The target is an Hpt domain-containing protein from an Arthrobacter species: MTVASAENRRFVDAAVLQAFENEIGDPVIAREFVRDFVGVWADRYEKLATAVARRDRAAALDAVLSIKITSLMLGAALLAELASDLEDLIRQSDMDGAIAGMPHLLLCGNQTVEVLRNEQL

The starting design is an 82-residue minibinder: MSDEERERILEELEELEERFEEGGFDDDDRERLYDIFKEIGKDNPPLRDFFEKWFGRDFDESEYPAVMRAMIRLFRLELKRR

The predicted pose of the binder on its target:
């Protein structure tokens, strides 16, 4: 699998992440939040996947918003975009569409964490 | 803040987070959580400003739990760092 340097930047928006780090004002805390994001990704994905598979709209909405909001905070731009797309499907009760979108979300999230792990940690 | 005080606040945050996730989180709980965030933020003004920026926004009511969860996690990290 080959991802161009421009594609890595699609996963993490360096300007947003820098703004987050500046806003936190403490590089140790900012790094630990990124480490926490990386560390909880698997659990966040699994909560969403379980809720979507059960067709539990309320649980799925809650889980996808946790992914979207934290992704927006630290600049995981593509992951936030995919989470927003899934959020829309879930709000429309299009759970088949949400199920279909889960593999792409997983791939994106895994790549996002890998970029963060290699470049920020 | 003393190590004992830090541990008490960490336990309180955990209890508030549990009520937030399970239901029963009321206006008193929200005010208490905000007071905890302000207390932790006294020694980190940029983090206080970040919290106030996000907390003071008009976010969609459905987004509120996700924002609060992220803030609880961020402030727990700050408290544990000390």
């Amino acid at each position: 699998m080959t991802v161009a340097s421009a594609e890595n930047r699609r996963f993490v928006d360096a300007a947003v992440l820098q703004a987050f780090e500046n806003e936190i004002g403490d590089p140790v805390i900012a790094r630990e939040f990124v480490r926490d994001f990386v560390g909880v990704w698997a659990d966040r994905y699994e909560k969403l996947a379980t809720a979507v598979a059960r067709r539990d709209r309320a649980a799925a909405l809650d889980a996808v918003l946790s992914i979207k909001i934290t992704s927006l905070m630290l600049g995981a731009a593509l992951l936030a975009e995919l989470a927003s797309d899934l959020e829309d499907l879930i709000r429309q009760s299009d759970m088949d569409g949400a199920i279909a979108g889960m593999p792409h979300l997983l791939l994106c999230g895994n790549q996002t964490v890998e970029v963060l792990r290699n470049e920020q940690l | 803040m003393s190590d004992e005080e830090r541990e008490r606040i960490l336990e309180e945050l955990e209890e508030l987070e549990e009520r937030f996730e399970e239901g029963g989180f009321d206006d008193d709980d929200r005010e208490r959580l905000y007071d905890i965030f302000k207390e932790i933020g006294k020694d980190n003004p940029p983090l206080r400003d970040f919290f106030e920026k996000w907390f003071g926004r008009d976010f969609d009511e459905s987004e509120y739990p996700a924002v609060m969860r992220a803030m609880i996690r961020l402030f727990r990290l700050e408290l544990k760092r000390r």

The site is mostly helical. Target F20, I24, F33, L65, I69 and M73 offer a hydrophobic surface, interspersed with the acids E23, D26, D36 and D62 and the basic K68 and R91. The binder meets it with helices 3 and 4. Each round makes one or two swaps in the best design so far. All structures and binding effects here come from computation, not from measurement.

## Round 1: L77F and E78L

On binder helix 4, L77 rests against target E32 and F33, while E78 sits near the like charge of target D26. With L77F and E78L, the modelled interface deteriorates, and both are dropped. F77 also reaches target D36 and L78 meets target I29, but binder P46 loses target G25. These contacts do not readily explain the decline.

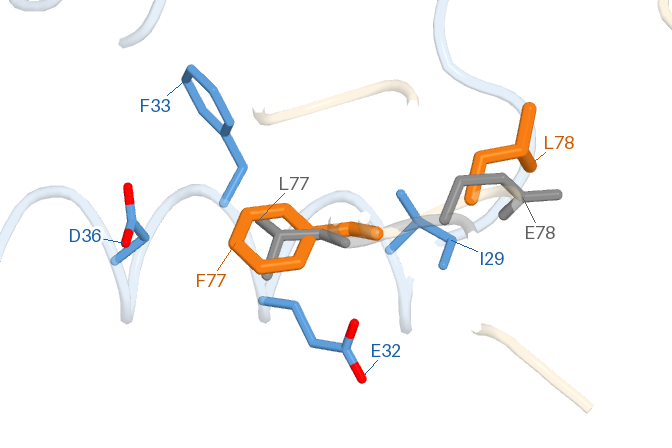
L77F and E78L near target I29, E32, F33 and D36, with old side chains gray, new ones orange and target residues blue. Here and below, any dashes link polar atoms that lie close in one sampled model; the description keeps to bonds found in a majority of the models.

## Round 2: P46R and A66V

Binder P46, on helix 3, touches target G25, and A66, on helix 4, lies against target L65 and I69. Making P46R and A66V leaves the ranking about the same, so neither is kept. R46 hydrogen-bonds to the backbone of target N22 and reaches I24, while V66 adds target S66. Extra contacts need not mean stronger predicted binding.

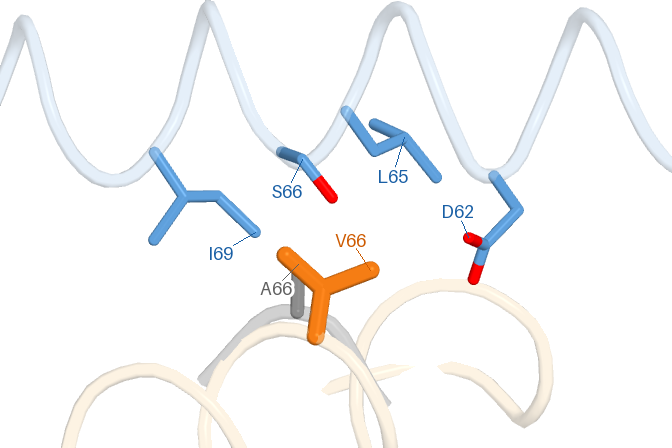
A66V beside target D62, L65, S66 and I69.

## Round 3: V67I

V67I lengthens a helix 4 side chain that touches target I69. The design ranks better, and the swap is carried forward. I67 keeps the same partner, while binder W54 now meets target I69 and binder A70 meets target F33. The extra carbon probably helps the neighboring hydrophobic surfaces settle together.

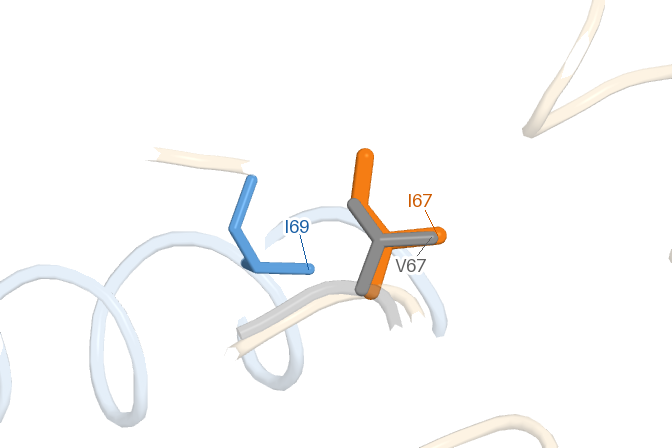
V67I beside target I69.

## Round 4: R81N

In the binder's tail, R81 touches target I29 and forms a salt bridge with D26. R81N makes little difference to the ranking and is not retained. The shorter, neutral asparagine keeps target I29 but loses D26, which suggests that this peripheral bridge contributes little.

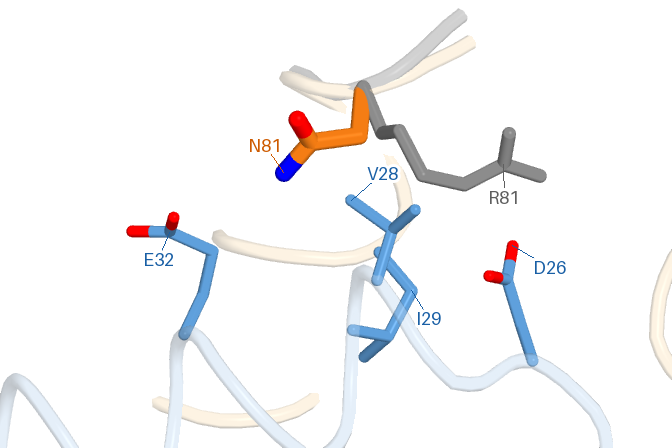
R81N near target D26, V28, I29 and E32.

## Round 5: P46K and E78W

P46K replaces the proline against target G25, and E78W replaces the glutamate near target D26, which now also touches I29. The modelled interface holds level, and the best design so far stands. K46, like arginine before it, hydrogen-bonds to the backbone of target N22. W78 still reaches only target I29, so its large ring apparently finds little more to cover.

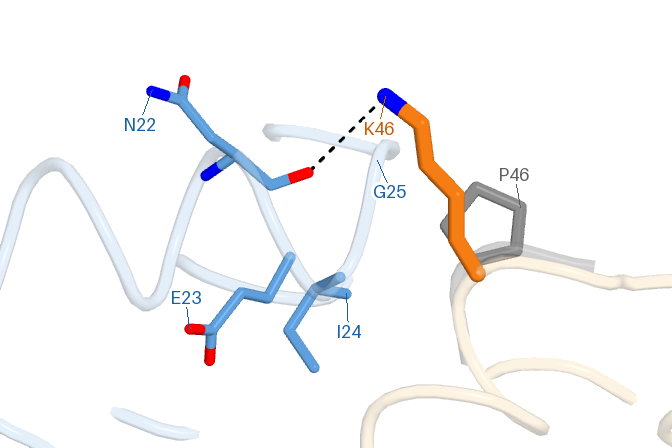
P46K beside target N22, E23, I24 and G25.

## Round 6: P65R and E78Q

Binder P65, early in helix 4, only grazes target D62, while E78 lies by target D26 and I29. With P65R and E78Q the modelled interface improves, and both stay.

R65 forms a salt bridge with target D62, and Q78, now just brushing target I29, removes the like charge near D26. Some contacts elsewhere lapse, including the hydrogen bond from binder S62 to target R91. Better charge matching is a plausible reason, although neither swap is tested alone.

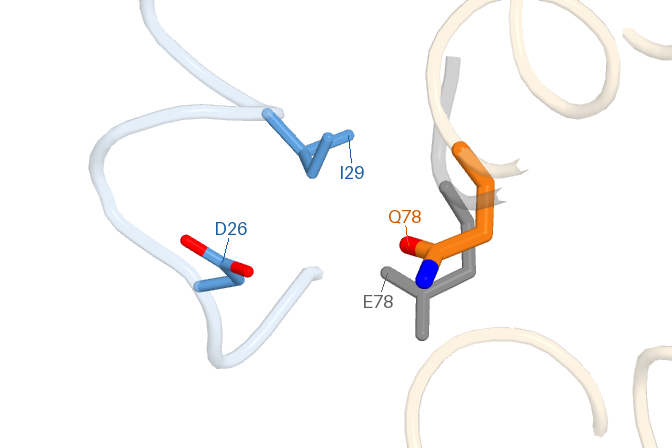
E78Q near target D26 and I29.

## Round 7: L47M and R69I

Binder L47 has only a glancing contact with target I24, and R69 pairs with target D62. The design carrying L47M and R69I ranks worse and is set aside. M47 sits more firmly against target I24, but the new isoleucine has no lasting partner. Losing the salt bridge may outweigh the added packing, though the two effects cannot be separated.

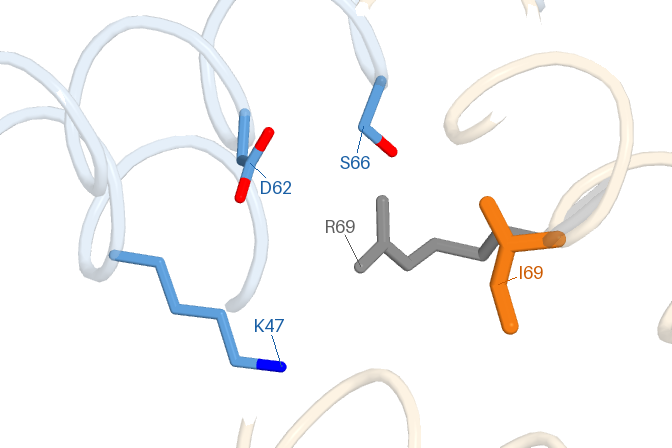
Binder swap R69I near target K47, D62 and S66.

## Round 8: F50K and R73K

Binder F50 nestles among target F20, E23, I24 and M73, while R73 pairs with target D36 near the like-charged R44. After F50K and R73K, the modelled interface deteriorates sharply, and both are discarded.

K73 preserves the bridge to target D36, but K50 trades all the ring's packing for a bridge to target E23. The bridges from binder K53 to target E23 and from binder E63 to target K68 also vanish. The likeliest cause is putting a charge where an aromatic ring covered hydrophobic surface.

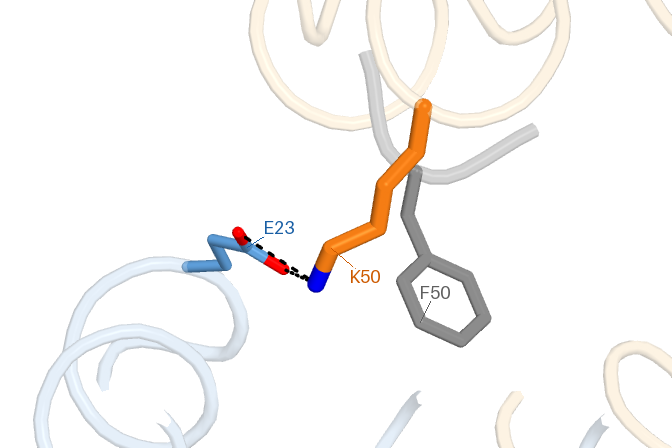
F50K beside target E23, with the old binder laid onto the new pose.

## Round 9: F51M and S62A

Binder F51, on helix 3, has no persistent target contact, and S62, on helix 4, touches target L61. Together F51M and S62A rank better and join the best design so far. The contacts give no clear reason, since A62 still touches target L61 and M51 still has no partner. Alanine may suit the helix and its nonpolar neighbor, or methionine may ease packing within the binder.

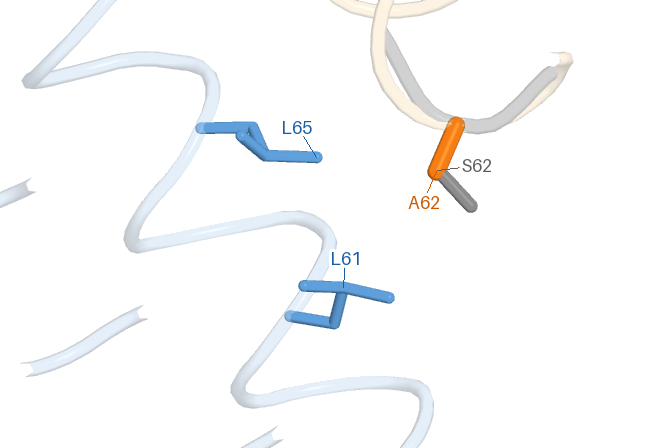
S62A beside target L61 and L65.

## Round 10: E63I and R81N

Binder E63 leans on target L65 and pairs with K68, close to the like-charged E87, while binder R81 bridges to target D26. Combining E63I with R81N ranks worse, so neither is adopted. I63 touches target L65 and I69, but the salt bridges are gone and binder I67 loses target I69. Because R81N alone changed little earlier, E63I is the likelier cause.

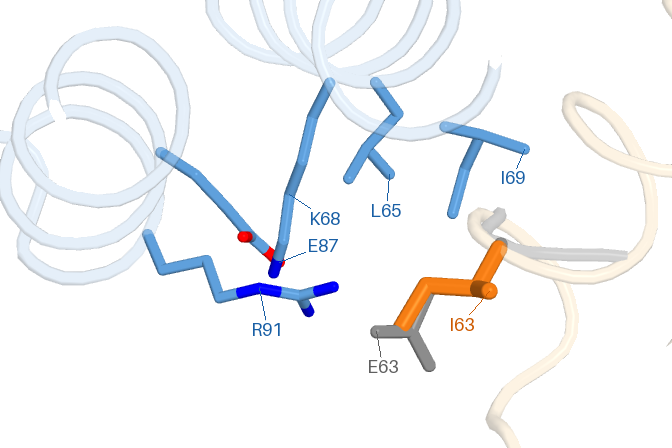
E63I among target L65, K68, I69, E87 and R91.

## Round 11: L47A

L47A trims a helix 3 leucine that merely skims target I24. The modelled interface deteriorates, and leucine stays. A47 makes only faint contact with target E23. Direct contacts explain little here, so the leucine may instead support the binder's own packing next to the interface.

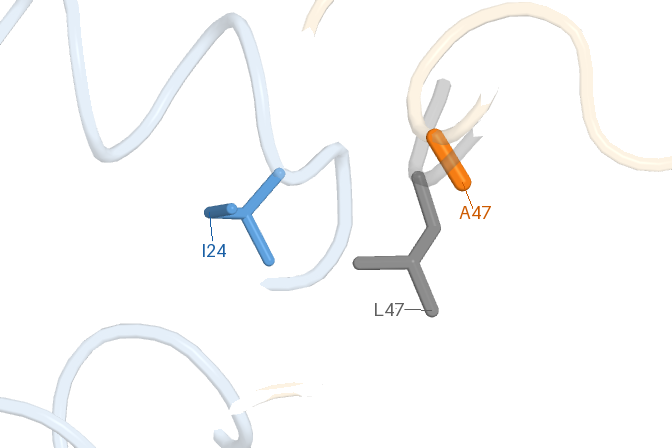
L47A near target I24.

## Round 12: R73V and Q78G

Binder R73 lies against target D36 and pairs with its charge, while Q78 brushes target I29. R73V with Q78G ranks worse and is rejected. V73 touches target F33 and D36 but cannot form the salt bridge, and binder W54 loses target L72. The missing bridge may be responsible, though valine and especially glycine also favor helices less than the residues they replace.

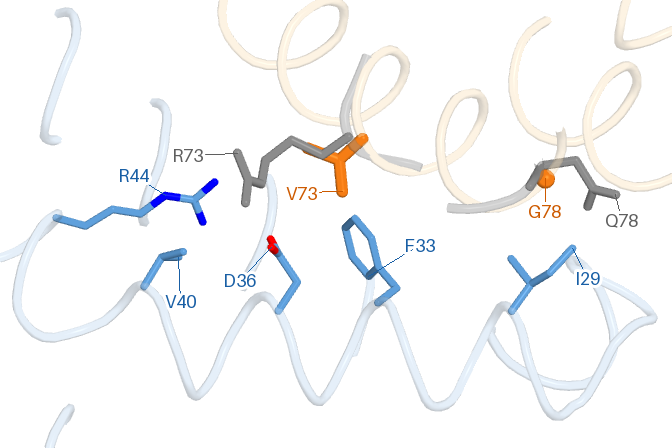
R73V and Q78G near target I29, F33, D36, V40 and R44.

## Round 13: R30M

R30M alters a position on binder helix 2 with no stable target contact. The ranking is essentially unchanged, and arginine remains. Methionine does not engage the target either, which probably explains the indifference.

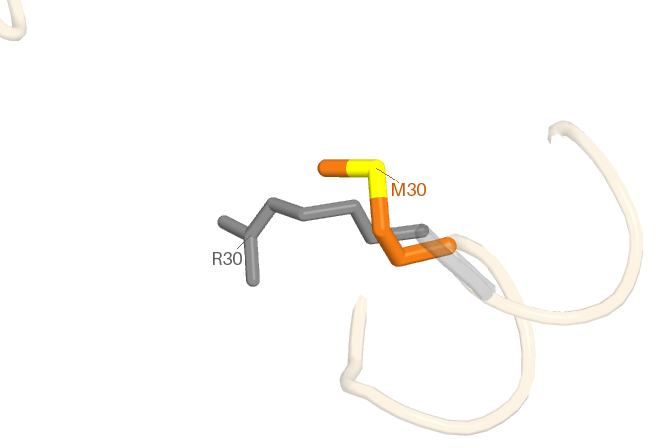
R30M, with no target residue close enough to be drawn.

## Round 14: F50L and W54L

On binder helix 3, F50 covers target F20, E23, I24 and M73, and W54 covers target L72 and M73. With F50L and W54L, the design ranks far worse, so both rings are retained.

The pose shifts: L50 meets target L72, L54 hardly reaches target I69, and binder K53 and E63 lose their bridges to target E23 and K68. Hydrophobicity alone seems insufficient, and the breadth of one or both rings probably holds the binder in register.

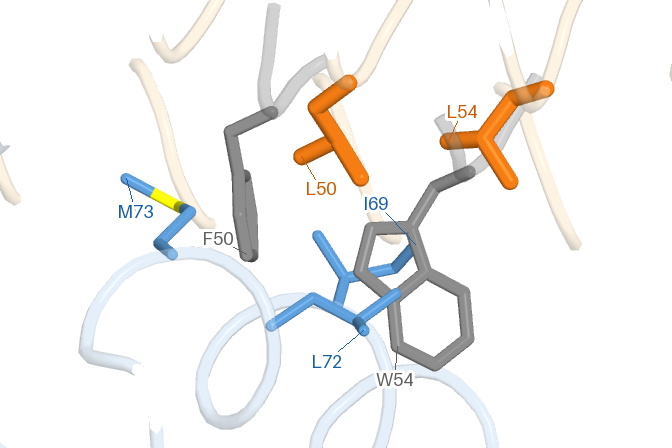
F50L and W54L near target I69, L72 and M73, with the old binder laid onto the new pose.

## Round 15: P46N and R81N

Binder P46 now only grazes target E23 and I24, while R81 contacts target D26 and I29. P46N and R81N leave the design ranked about where it was, and neither is kept. N46 settles against target I24, and N81 again gives up target D26. Both positions appear tolerant, as in earlier rounds.

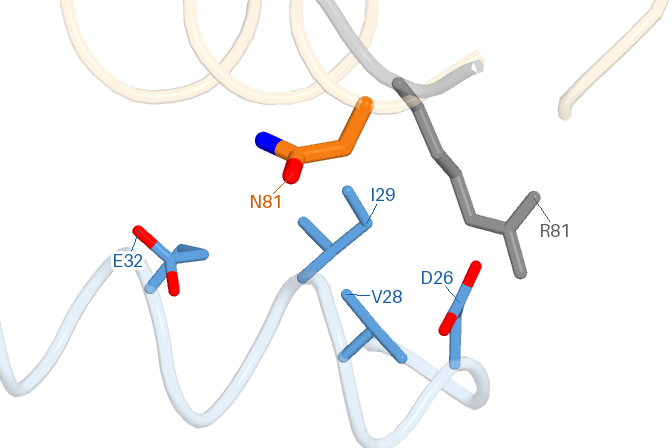
R81N beside target D26, V28, I29 and E32.

## Round 16: F20V and E63I

The binder's own F20, on helix 1, has no steady contact with the target, whereas E63 touches target L65 and pairs with K68. Under F20V and E63I the modelled interface deteriorates greatly, and both are dropped. V20 stays out of the interface, and I63 keeps target L65 but loses the bridge. The fall is larger than in round 10, hinting that the smaller side chain at binder position 20 also disturbs the fold.

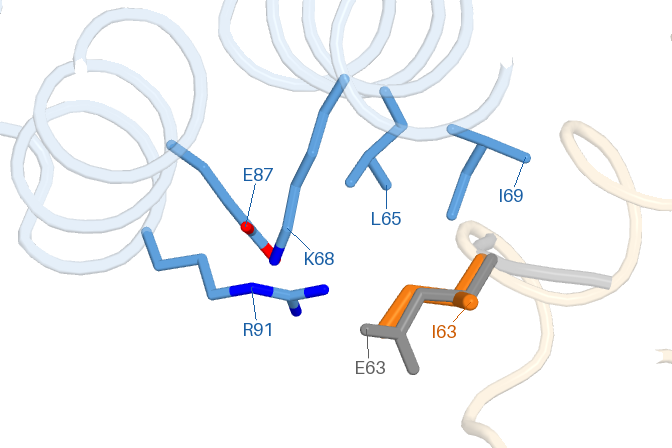
E63I near target L65, K68, I69, E87 and R91.

## What this target wants

The best design overall comes from round 9, carries F51M, S62A, P65R, V67I and E78Q, and ranks far better than the start, with a confidently predicted interface: MSDEERERILEELEELEERFEEGGFDDDDRERLYDIFKEIGKDNPPLRDFMEKWFGRDFDEAEYRAIMRAMIRLFRLQLKRR

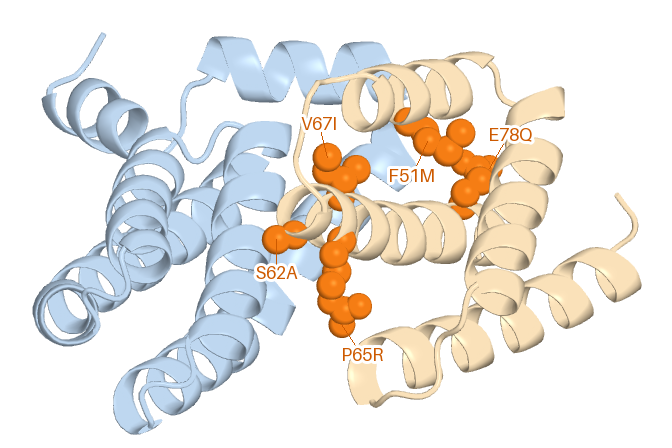
The final complex, with the target pale blue, the binder pale orange and side chains that differ from the start as orange spheres.

The predictions favor a hydrophobic center built on aromatic rings at binder positions 50 and 54, covering target F20, I24, L72 and M73. Helix 4 extends it with isoleucine at 67 against target I69, alanines at binder 62, 66 and 70, and leucines at 74 and 77. Of these helix 4 residues, only I67 is supported by a single swap.

Around that center, they favor complementary charges: binder R65 and R69 toward target D62, binder R73 toward target D36, and binder E63 toward target K68, though this evidence comes from paired swaps. Binder K53 and D60 also bridge to target E23 and R91, respectively, but are never varied.

The changes to avoid, on these predictions, are shrinking the aromatic pair, putting a charge at binder 50, and replacing the charges at 63, 69 or 73 with hydrophobic side chains. Binder L47, and probably binder F20, should keep their bulk despite little or no target contact. Binder positions 30, 46 and 81 tolerate the swaps tried but gain no predicted affinity from them.